User: The target is a Thermoplasmata zinc finger ZPR1-type domain-containing protein: MYSWRKIRKMLKDKDLDTLKGILSGKEIMVCPRCGGHLTLVYLPPRYTGYRAVYDTYLECNKCNFRIRVSSYTVYGAVRDFDEDTIEISTWSEMGSRETRRFYHVLDQALLKKLKEREDLVEFLVVNDTVLVVIG

The starting nanobody is: DVQLQASGGGSVQAGGSLRLSCVASQNISSGAPMGWYRQVPGSQRERVALIWDGRTRYAGSVEGRFTISRDNAKNSIYLQMNNLKPEDSAVYYCRAYLSKSYWGQGTQVTVSS

Modelled complex:
Amino acid sequence: MYSWRKIRKMLKDKDLDTLKGILSGKEIMVCPRCGGHLTLVYLPPRYTGYRAVYDTYLECNKCNFRIRVSSYTVYGAVRDFDEDTIEISTWSEMGSRETRRFYHVLDQALLKKLKEREDLVEFLVVNDTVLVVIG
Amino acid sequence: DVQLQASGGGSVQAGGSLRLSCVASQNISSGAPMGWYRQVPGSQRERVALIWDGRTRYAGSVEGRFTISRDNAKNSIYLQMNNLKPEDSAVYYCRAYLSKSYWGQGTQVTVSS
């Protein structure tokens, strides 16, 4: 079982195998209020002016405890990947093609499909690690 | 920050046509992804059309009726909407997919029976 403080350290230290276990549901992130399970939740986007914001939380499955997770998104296509890292083909503020590298905890079969289809999708990033494909 | 300005919405009868325009505040590379989305009240925005690297992609509900195009000299993309149906009524937004995602202000399209 893992507290949020320990999860933040795992993200910093790139303990990707443990993070994969937690996000896949094989390991438990414990609610500090009631001993329930925390899961990562990102809400449908809200639009503030001309930007979209995906509010991201860890939420308890038993009580109303939640804590905000600092995150951002990257839009692009999977260029390449291995077990621990992903290369995303994306675009600069001026629209130039660029490649960005991240750690990831995503399923290998999903990444293979995204790469083969050249899908443009949005990746949720926490502390240099891609946690989820939003869409 | 890039600003996007969408325009060209209006009211039209079913079977009619409209052309939407979206102008960027600065030059964006011709390969960079840009798209059109639409939203009805109470729903999430849905992608209608996408243009990038000389490719286009459409939602199934509009394929064959809508055409996205780009004019780099004018920093603009367009959505030509033909054979409009009442279910195409929505607020239409343009989007640029750069290191940050930028959205235009919406333009209302209303298709009456």
């Amino acid at each position: 079982m893992y507290s949020w403080r320990k999860i933040r350290k795992m993200l910093k230290d790139k303990d990707l195998d443990t993070l994969k276990g937690i996000l896949s549901g094989k390991e438990i992130m414990v609610c500090p209020r009631c001993g329930g399970h925390l899961t990562l939740v990102y809400l449908p986007p809200r639009y503030t002016g001309y930007r979209a914001v995906y509010d991201t939380y860890l939420e308890c499955n038993k009580c109303n405890f939640r804590i905000r997770v600092s995150s951002y998104t990257v839009y692009g296509a999977v260029r390449d990947f291995d077990e621990d890292t992903i290369e995303i083909s994306t675009w600069s503020e001026m629209g130039s093609r660029e490649t960005r590298r991240f750690y990831h905890v995503l399923d290998q079969a999903l990444l293979k499909k995204l790469k083969e289809r050249e899908d443009l999708v949005e990746f949720l990033v926490v502390n240099d690690t891609v946690l989820v494909v939003i869409g | 920050d890039v600003q996007l300005q969408a325009s060209g919405g209006g009211s039209v009868q079913a079977g009619g046509s409209l052309r939407l325009s979206c102008v960027a505040s600065q030059n964006i590379s011709s390969g960079a992804p840009m798209g059109w989305y639409r939203q009805v009240p109470g729903s999430q925005r849905e992608r209608v059309a996408l243009i990038w690297d000389g490719r286009t992609r459409y939602a199934g509900s509009v394929e064959g009726r809508f055409t996205i195009s780009r004019d780099n000299a004018k920093n603009s993309i367009y959505l030509q909407m033909n054979n409009l149906k009442p279910e195409d009524s929505a607020v239409y937004y343009c989007r640029a997919y750069l290191s940050k995602s930028y959205w235009g202000q919406g333009t209302q399209v209303t298709v009456s029976s």

Where do they meet?

Model: The site includes target Tyr47, Tyr50, Arg51 and Tyr75, the stretch from Trp91 to Arg97, and Glu118 to Glu122. Numbering is sequential along each chain, not an antibody scheme. All structures and binding outcomes here are computed, not measured.

User: Binder Ala32 touches target Trp91 and Gly95, Tyr97 target Tyr75, and Leu98 target Glu93. After p.Ala32His + p.Tyr97Leu + p.Leu98Phe, how well does it bind?

Model: Less well, by prediction, so the start remains the working design. The variant has no reliable pose, and no single change can be blamed.

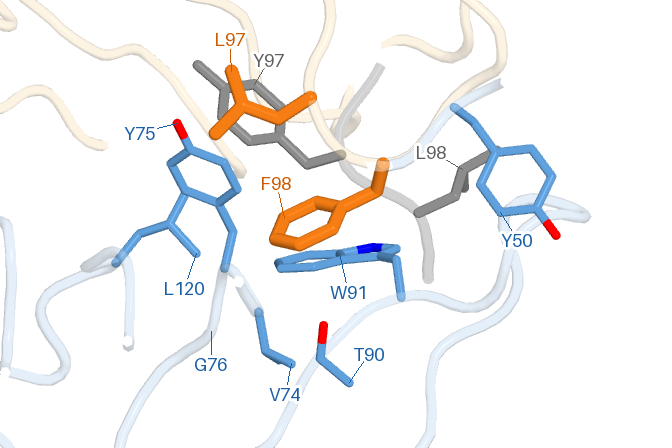
Changes p.Leu98Phe and p.Tyr97Leu near target Tyr75 and Trp91, with old side chains gray, new ones orange and target residues blue. The close-ups each come from a single predicted structure, whose polar contacts are dashed; the text follows the consensus of the predictions, so the two can differ.

User: Binder Tyr102 contacts target Tyr50 and Glu93, hydrogen-bonding to the latter. What does p.Tyr102Asn do?

Model: It loosens the predicted interaction. The pose is uncertain, but asparagine may be too short to replace the ring's contacts.

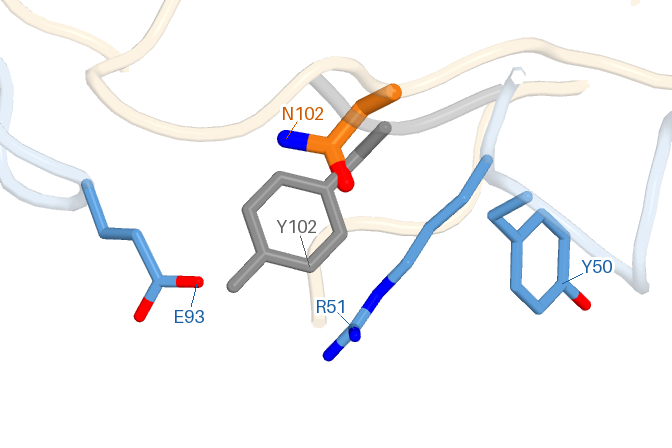
Change p.Tyr102Asn with target Tyr50, Arg51 and Glu93.

User: Binder Asp53 forms a salt bridge with target Arg97, while Leu98 and Tyr102 meet target Glu93. If I introduce p.Asp53Tyr + p.Leu98Phe + p.Tyr102Glu, does binding shift?

Model: It is predicted to drop. No dependable pose emerges, though losing the bridge or placing an acid near target Glu93 could contribute.

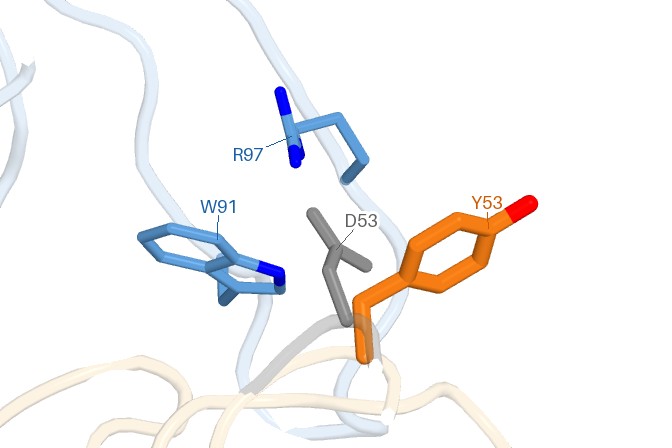
Change p.Asp53Tyr, overlaid on the earlier pose, with target Trp91 and Arg97.

User: Classify p.Leu98Gly, which removes a side chain resting on target Glu93.

Model: Neutral for predicted affinity, and not kept. Glycine only grazes target Trp91 and Ser92. Two hydrogen bonds to target Glu93 disappear, but binder Lys100 gains a salt bridge to it, perhaps compensating.

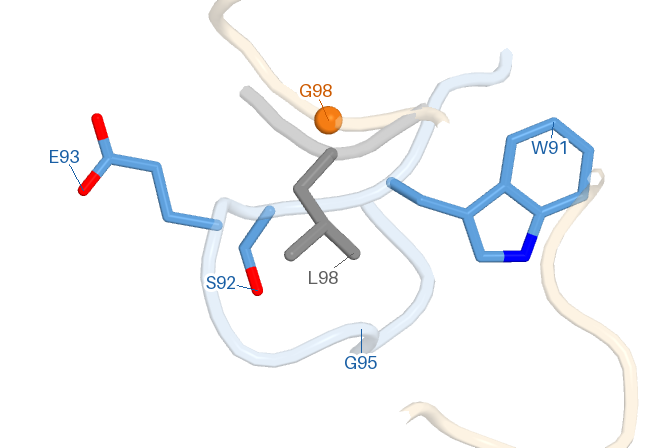
Change p.Leu98Gly with target Trp91, Ser92 and Glu93.

User: Binder Tyr97, in CDR3, lies against target Tyr75. How is binding after p.Tyr97Ile?

Model: Better, the prediction says, and this becomes the working design. Isoleucine keeps that contact, binder Arg95 joins it, and binder Arg47 hydrogen-bonds to target Leu120's backbone. The smaller, branched side chain may let its neighbours settle closer.

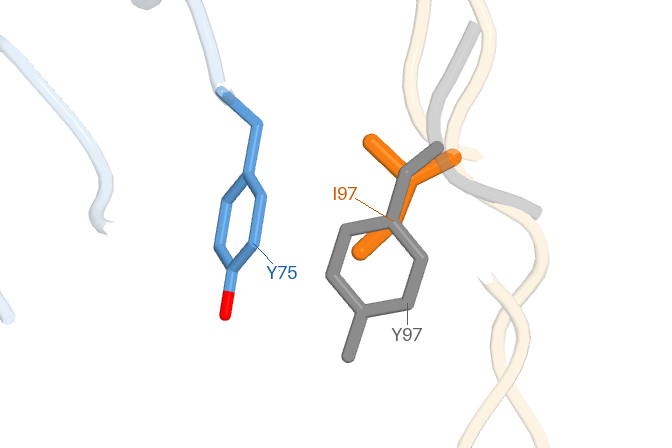
Change p.Tyr97Ile with target Tyr75.

User: Binder Lys100 touches target Glu93 and the like-charged target Arg51. Say what p.Lys100Gly does.

Model: It weakens the modelled interaction. The backbone hydrogen bond to target Glu93 survives, and binder Tyr102 gains a bond to target Arg51. Lost packing or added flexibility may outweigh any relief from repulsion.

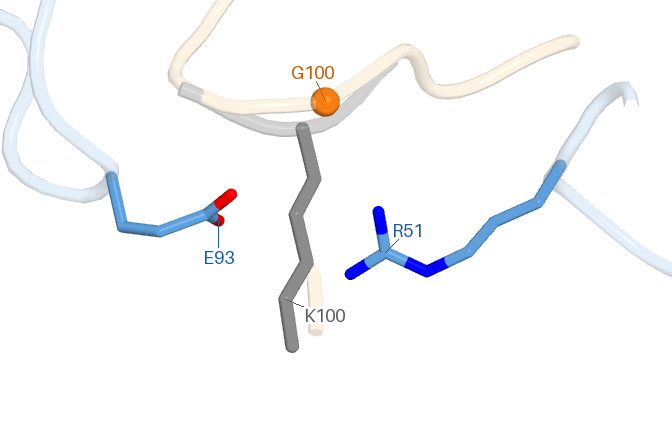
Change p.Lys100Gly with target Arg51 and Glu93.

User: Binder Arg55 and Arg95 pair with target Glu118 and Glu122 respectively, and Ser99 hydrogen-bonds to target Trp91 and Glu93. Does binding move with p.Arg55Tyr + p.Arg95Tyr + p.Ser99Gly?

Model: Predicted binding falls sharply. The variant cannot be placed reliably; removing two salt bridges while making CDR3 more flexible is a plausible cause.

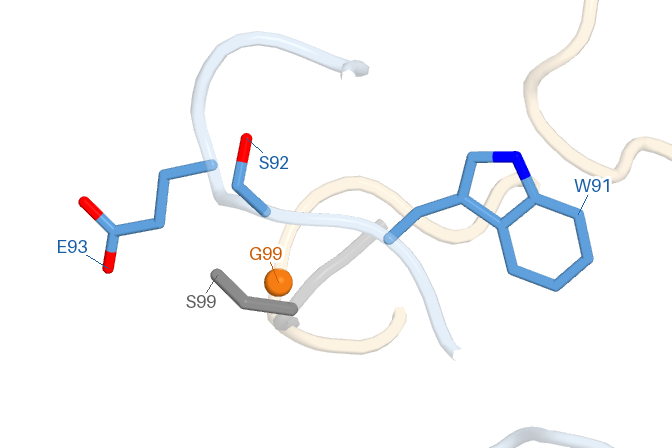
Change p.Ser99Gly with target Trp91, Ser92 and Glu93.

User: Binder Gly31, in CDR1, just brushes target Trp91. How would you classify p.Gly31Asn?

Model: Affinity-enhancing in the prediction, so it joins the working design. Asn31 hydrogen-bonds through its backbone to target Trp91, suggesting that replacing glycine steadies the loop in a useful shape.

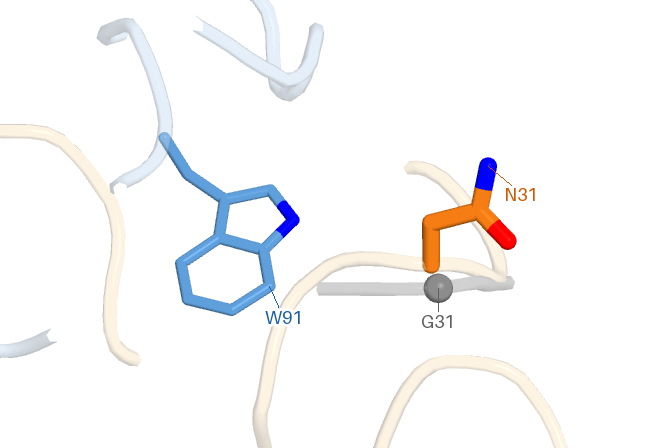
Change p.Gly31Asn with target Trp91.

User: Binder Arg55 and Arg57 bridge to target Glu118 and Asp119, and Tyr102 meets target Tyr50 and Glu93. How well does p.Arg55Phe + p.Arg57Lys + p.Tyr102Asp bind?

Model: Far less well, as modelled. Without a trustworthy pose the cause is unclear, although this again puts an acid where target Glu93 might repel it.

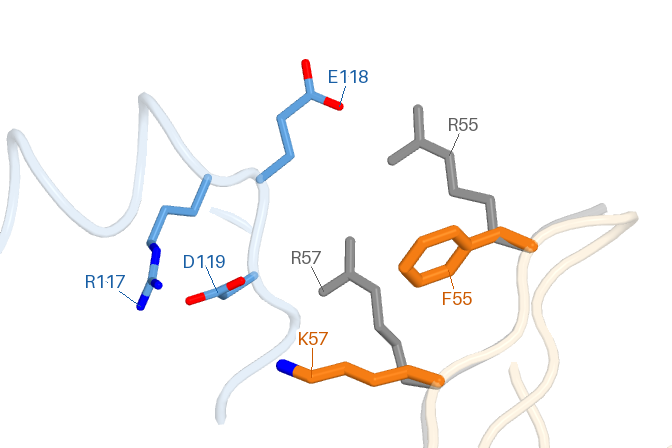
Changes p.Arg57Lys and p.Arg55Phe, overlaid on the earlier pose, with target Glu118 and Asp119.

User: Binder Pro33 sits against target Trp91. What does p.Pro33Ala do to the interaction?

Model: It is expected to loosen it. Alanine still touches target Trp91, as binder Ile97 now does, and Ser99 gains a backbone bond with target Ser92. However, binder Lys100 and Tyr102 lose hydrogen bonds to target Glu93, which may cost more.

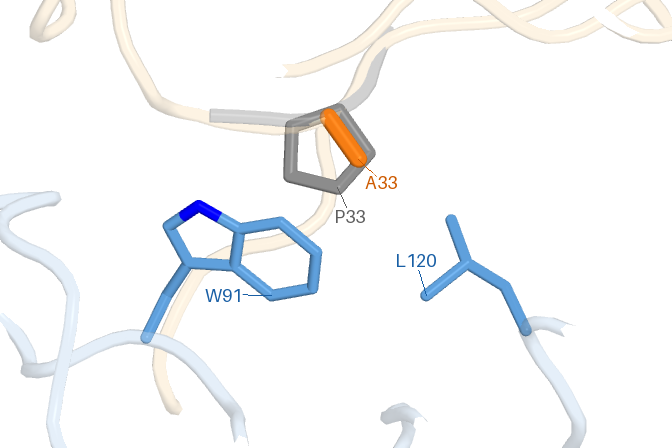
Change p.Pro33Ala with target Trp91 and Leu120.

User: Binder Leu50 touches target Leu120, Arg95 target Tyr75 and Glu122, and Ser99 target Trp91 through Glu93. If I introduce p.Leu50Val + p.Arg95Trp + p.Ser99Lys, does binding shift?

Model: It drops steeply in the prediction. Val50 has no lasting contact, Trp95 keeps target Tyr75 without the salt bridge, and Lys99 touches target Glu93 without serine's hydrogen bonds. Any of these losses could matter.

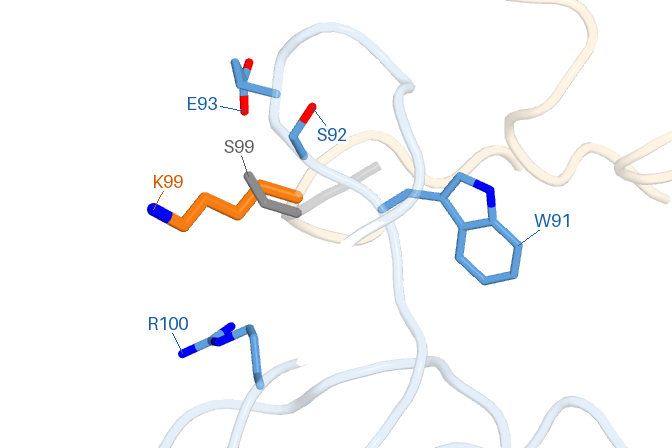
Change p.Ser99Lys with target Trp91, Ser92 and Glu93.

User: Binder Pro33 contacts target Trp91, Arg57 target Asp119, and Lys100 target Glu93. Classify p.Pro33Ala + p.Arg57Leu + p.Lys100Val.

Model: Computed to be affinity-enhancing, and all three enter the working design. Val100 rests on target Arg51, Ala33 and Ile97 on target Trp91, and Ala32 pairs backbones with target Gly95. Leu57 makes no stable contact, and Ser99 loses a hydrogen bond to target Glu93.

Valine may suit target Arg51 by offering packing that glycine lacks, without lysine's charge. Since p.Pro33Ala alone does worse, its effect may depend on its companions, but neither of them is tested separately.

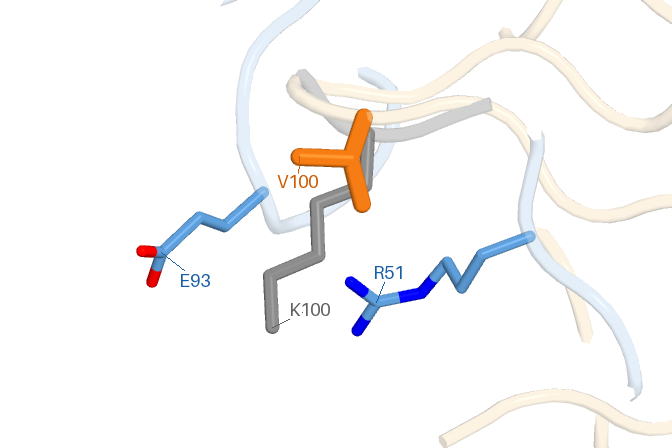
Change p.Lys100Val with target Arg51 and Glu93.

User: Binder Ser29 leans on target Gly95. After p.Ser29Pro, how well does it bind?

Model: About as well, by prediction, so the working design keeps serine. Proline touches target Met94 and Gly95, and binder Asn31 reaches target Ser96, without evident benefit.

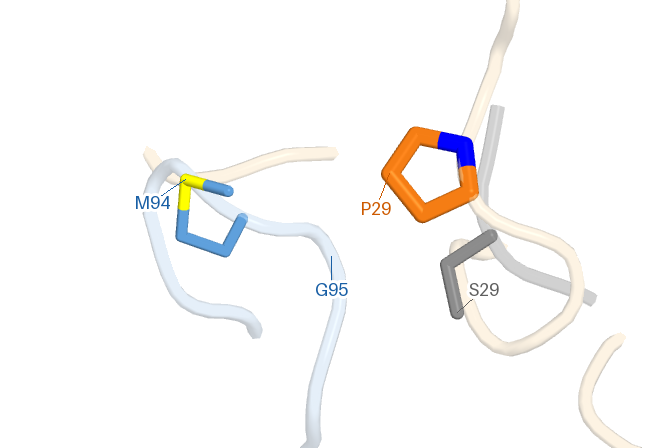
Change p.Ser29Pro with target Met94 and Gly95.

User: Binder Leu98 now only skims target Trp91 through Gly95. Say what p.Leu98Ile does.

Model: It greatly loosens the predicted interaction. Isoleucine contacts target Glu93, and binder Tyr102 gains a hydrogen bond to target Arg51, so the contacts don't explain it. With glycine tolerated in the starting design, branching next to the backbone may be the problem.

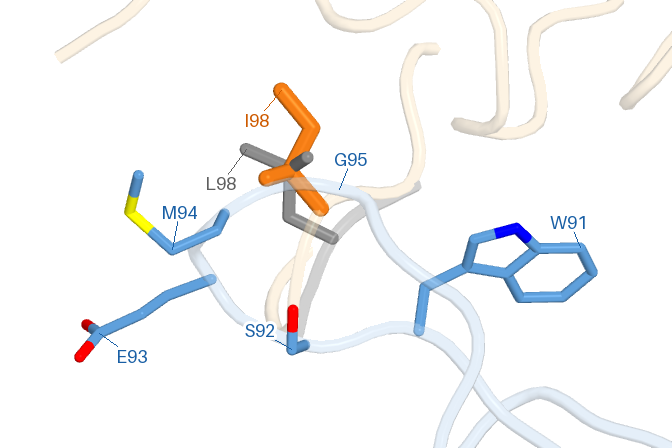
Change p.Leu98Ile with target Trp91 through Gly95.

User: Binder Ile97 touches target Tyr75 and Trp91. Does binding move with p.Ile97Tyr?

Model: Modelled binding falls a long way. Tyrosine keeps target Tyr75 but loses target Trp91, and binder Arg95 comes off target Tyr75. As in the earlier swap, isoleucine seems to fit these rings better.

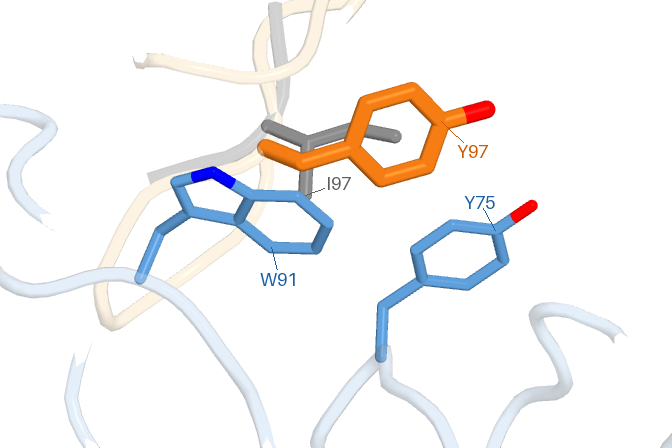
Change p.Ile97Tyr with target Tyr75 and Trp91.

User: Which design is best overall?

Model: The working design carrying p.Gly31Asn + p.Pro33Ala + p.Arg57Leu + p.Tyr97Ile + p.Lys100Val: DVQLQASGGGSVQAGGSLRLSCVASQNISSNAAMGWYRQVPGSQRERVALIWDGRTLYAGSVEGRFTISRDNAKNSIYLQMNNLKPEDSAVYYCRAILSVSYWGQGTQVTVSS

It is predicted to bind far better than the start, with moderate confidence in its interface.

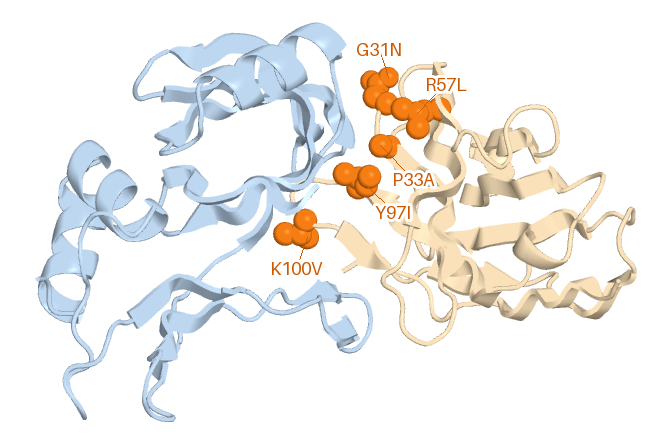
The final complex, target pale blue and binder pale orange, with changed side chains as orange spheres.

User: What does this target want from a binder?

Model: The predictions favor compact hydrophobic side chains in CDR3: Ile97 against target Tyr75 and Trp91, and Val100 against target Arg51, the latter supported only alongside Ala33 and Leu57. They also favor backbone hydrogen bonds from binder Asn31, Ala32 and the small Ser99 to target Trp91, Ser92 and Gly95.

Around that core, the best design retains salt bridges from binder Asp1, Asp53 and Arg95 to target Arg51, Arg97 and Glu122 respectively, with aromatic binder Tyr102 and Trp103 on target Arg51 and Tyr47.

In the binder, the predictions disfavor tyrosine at 97, isoleucine at 98, glycine at 100, asparagine at 102 and alanine at 33 on its own. Acids at 102 and replacements of Arg95 or Ser99 also look risky, though that evidence comes only from combined changes.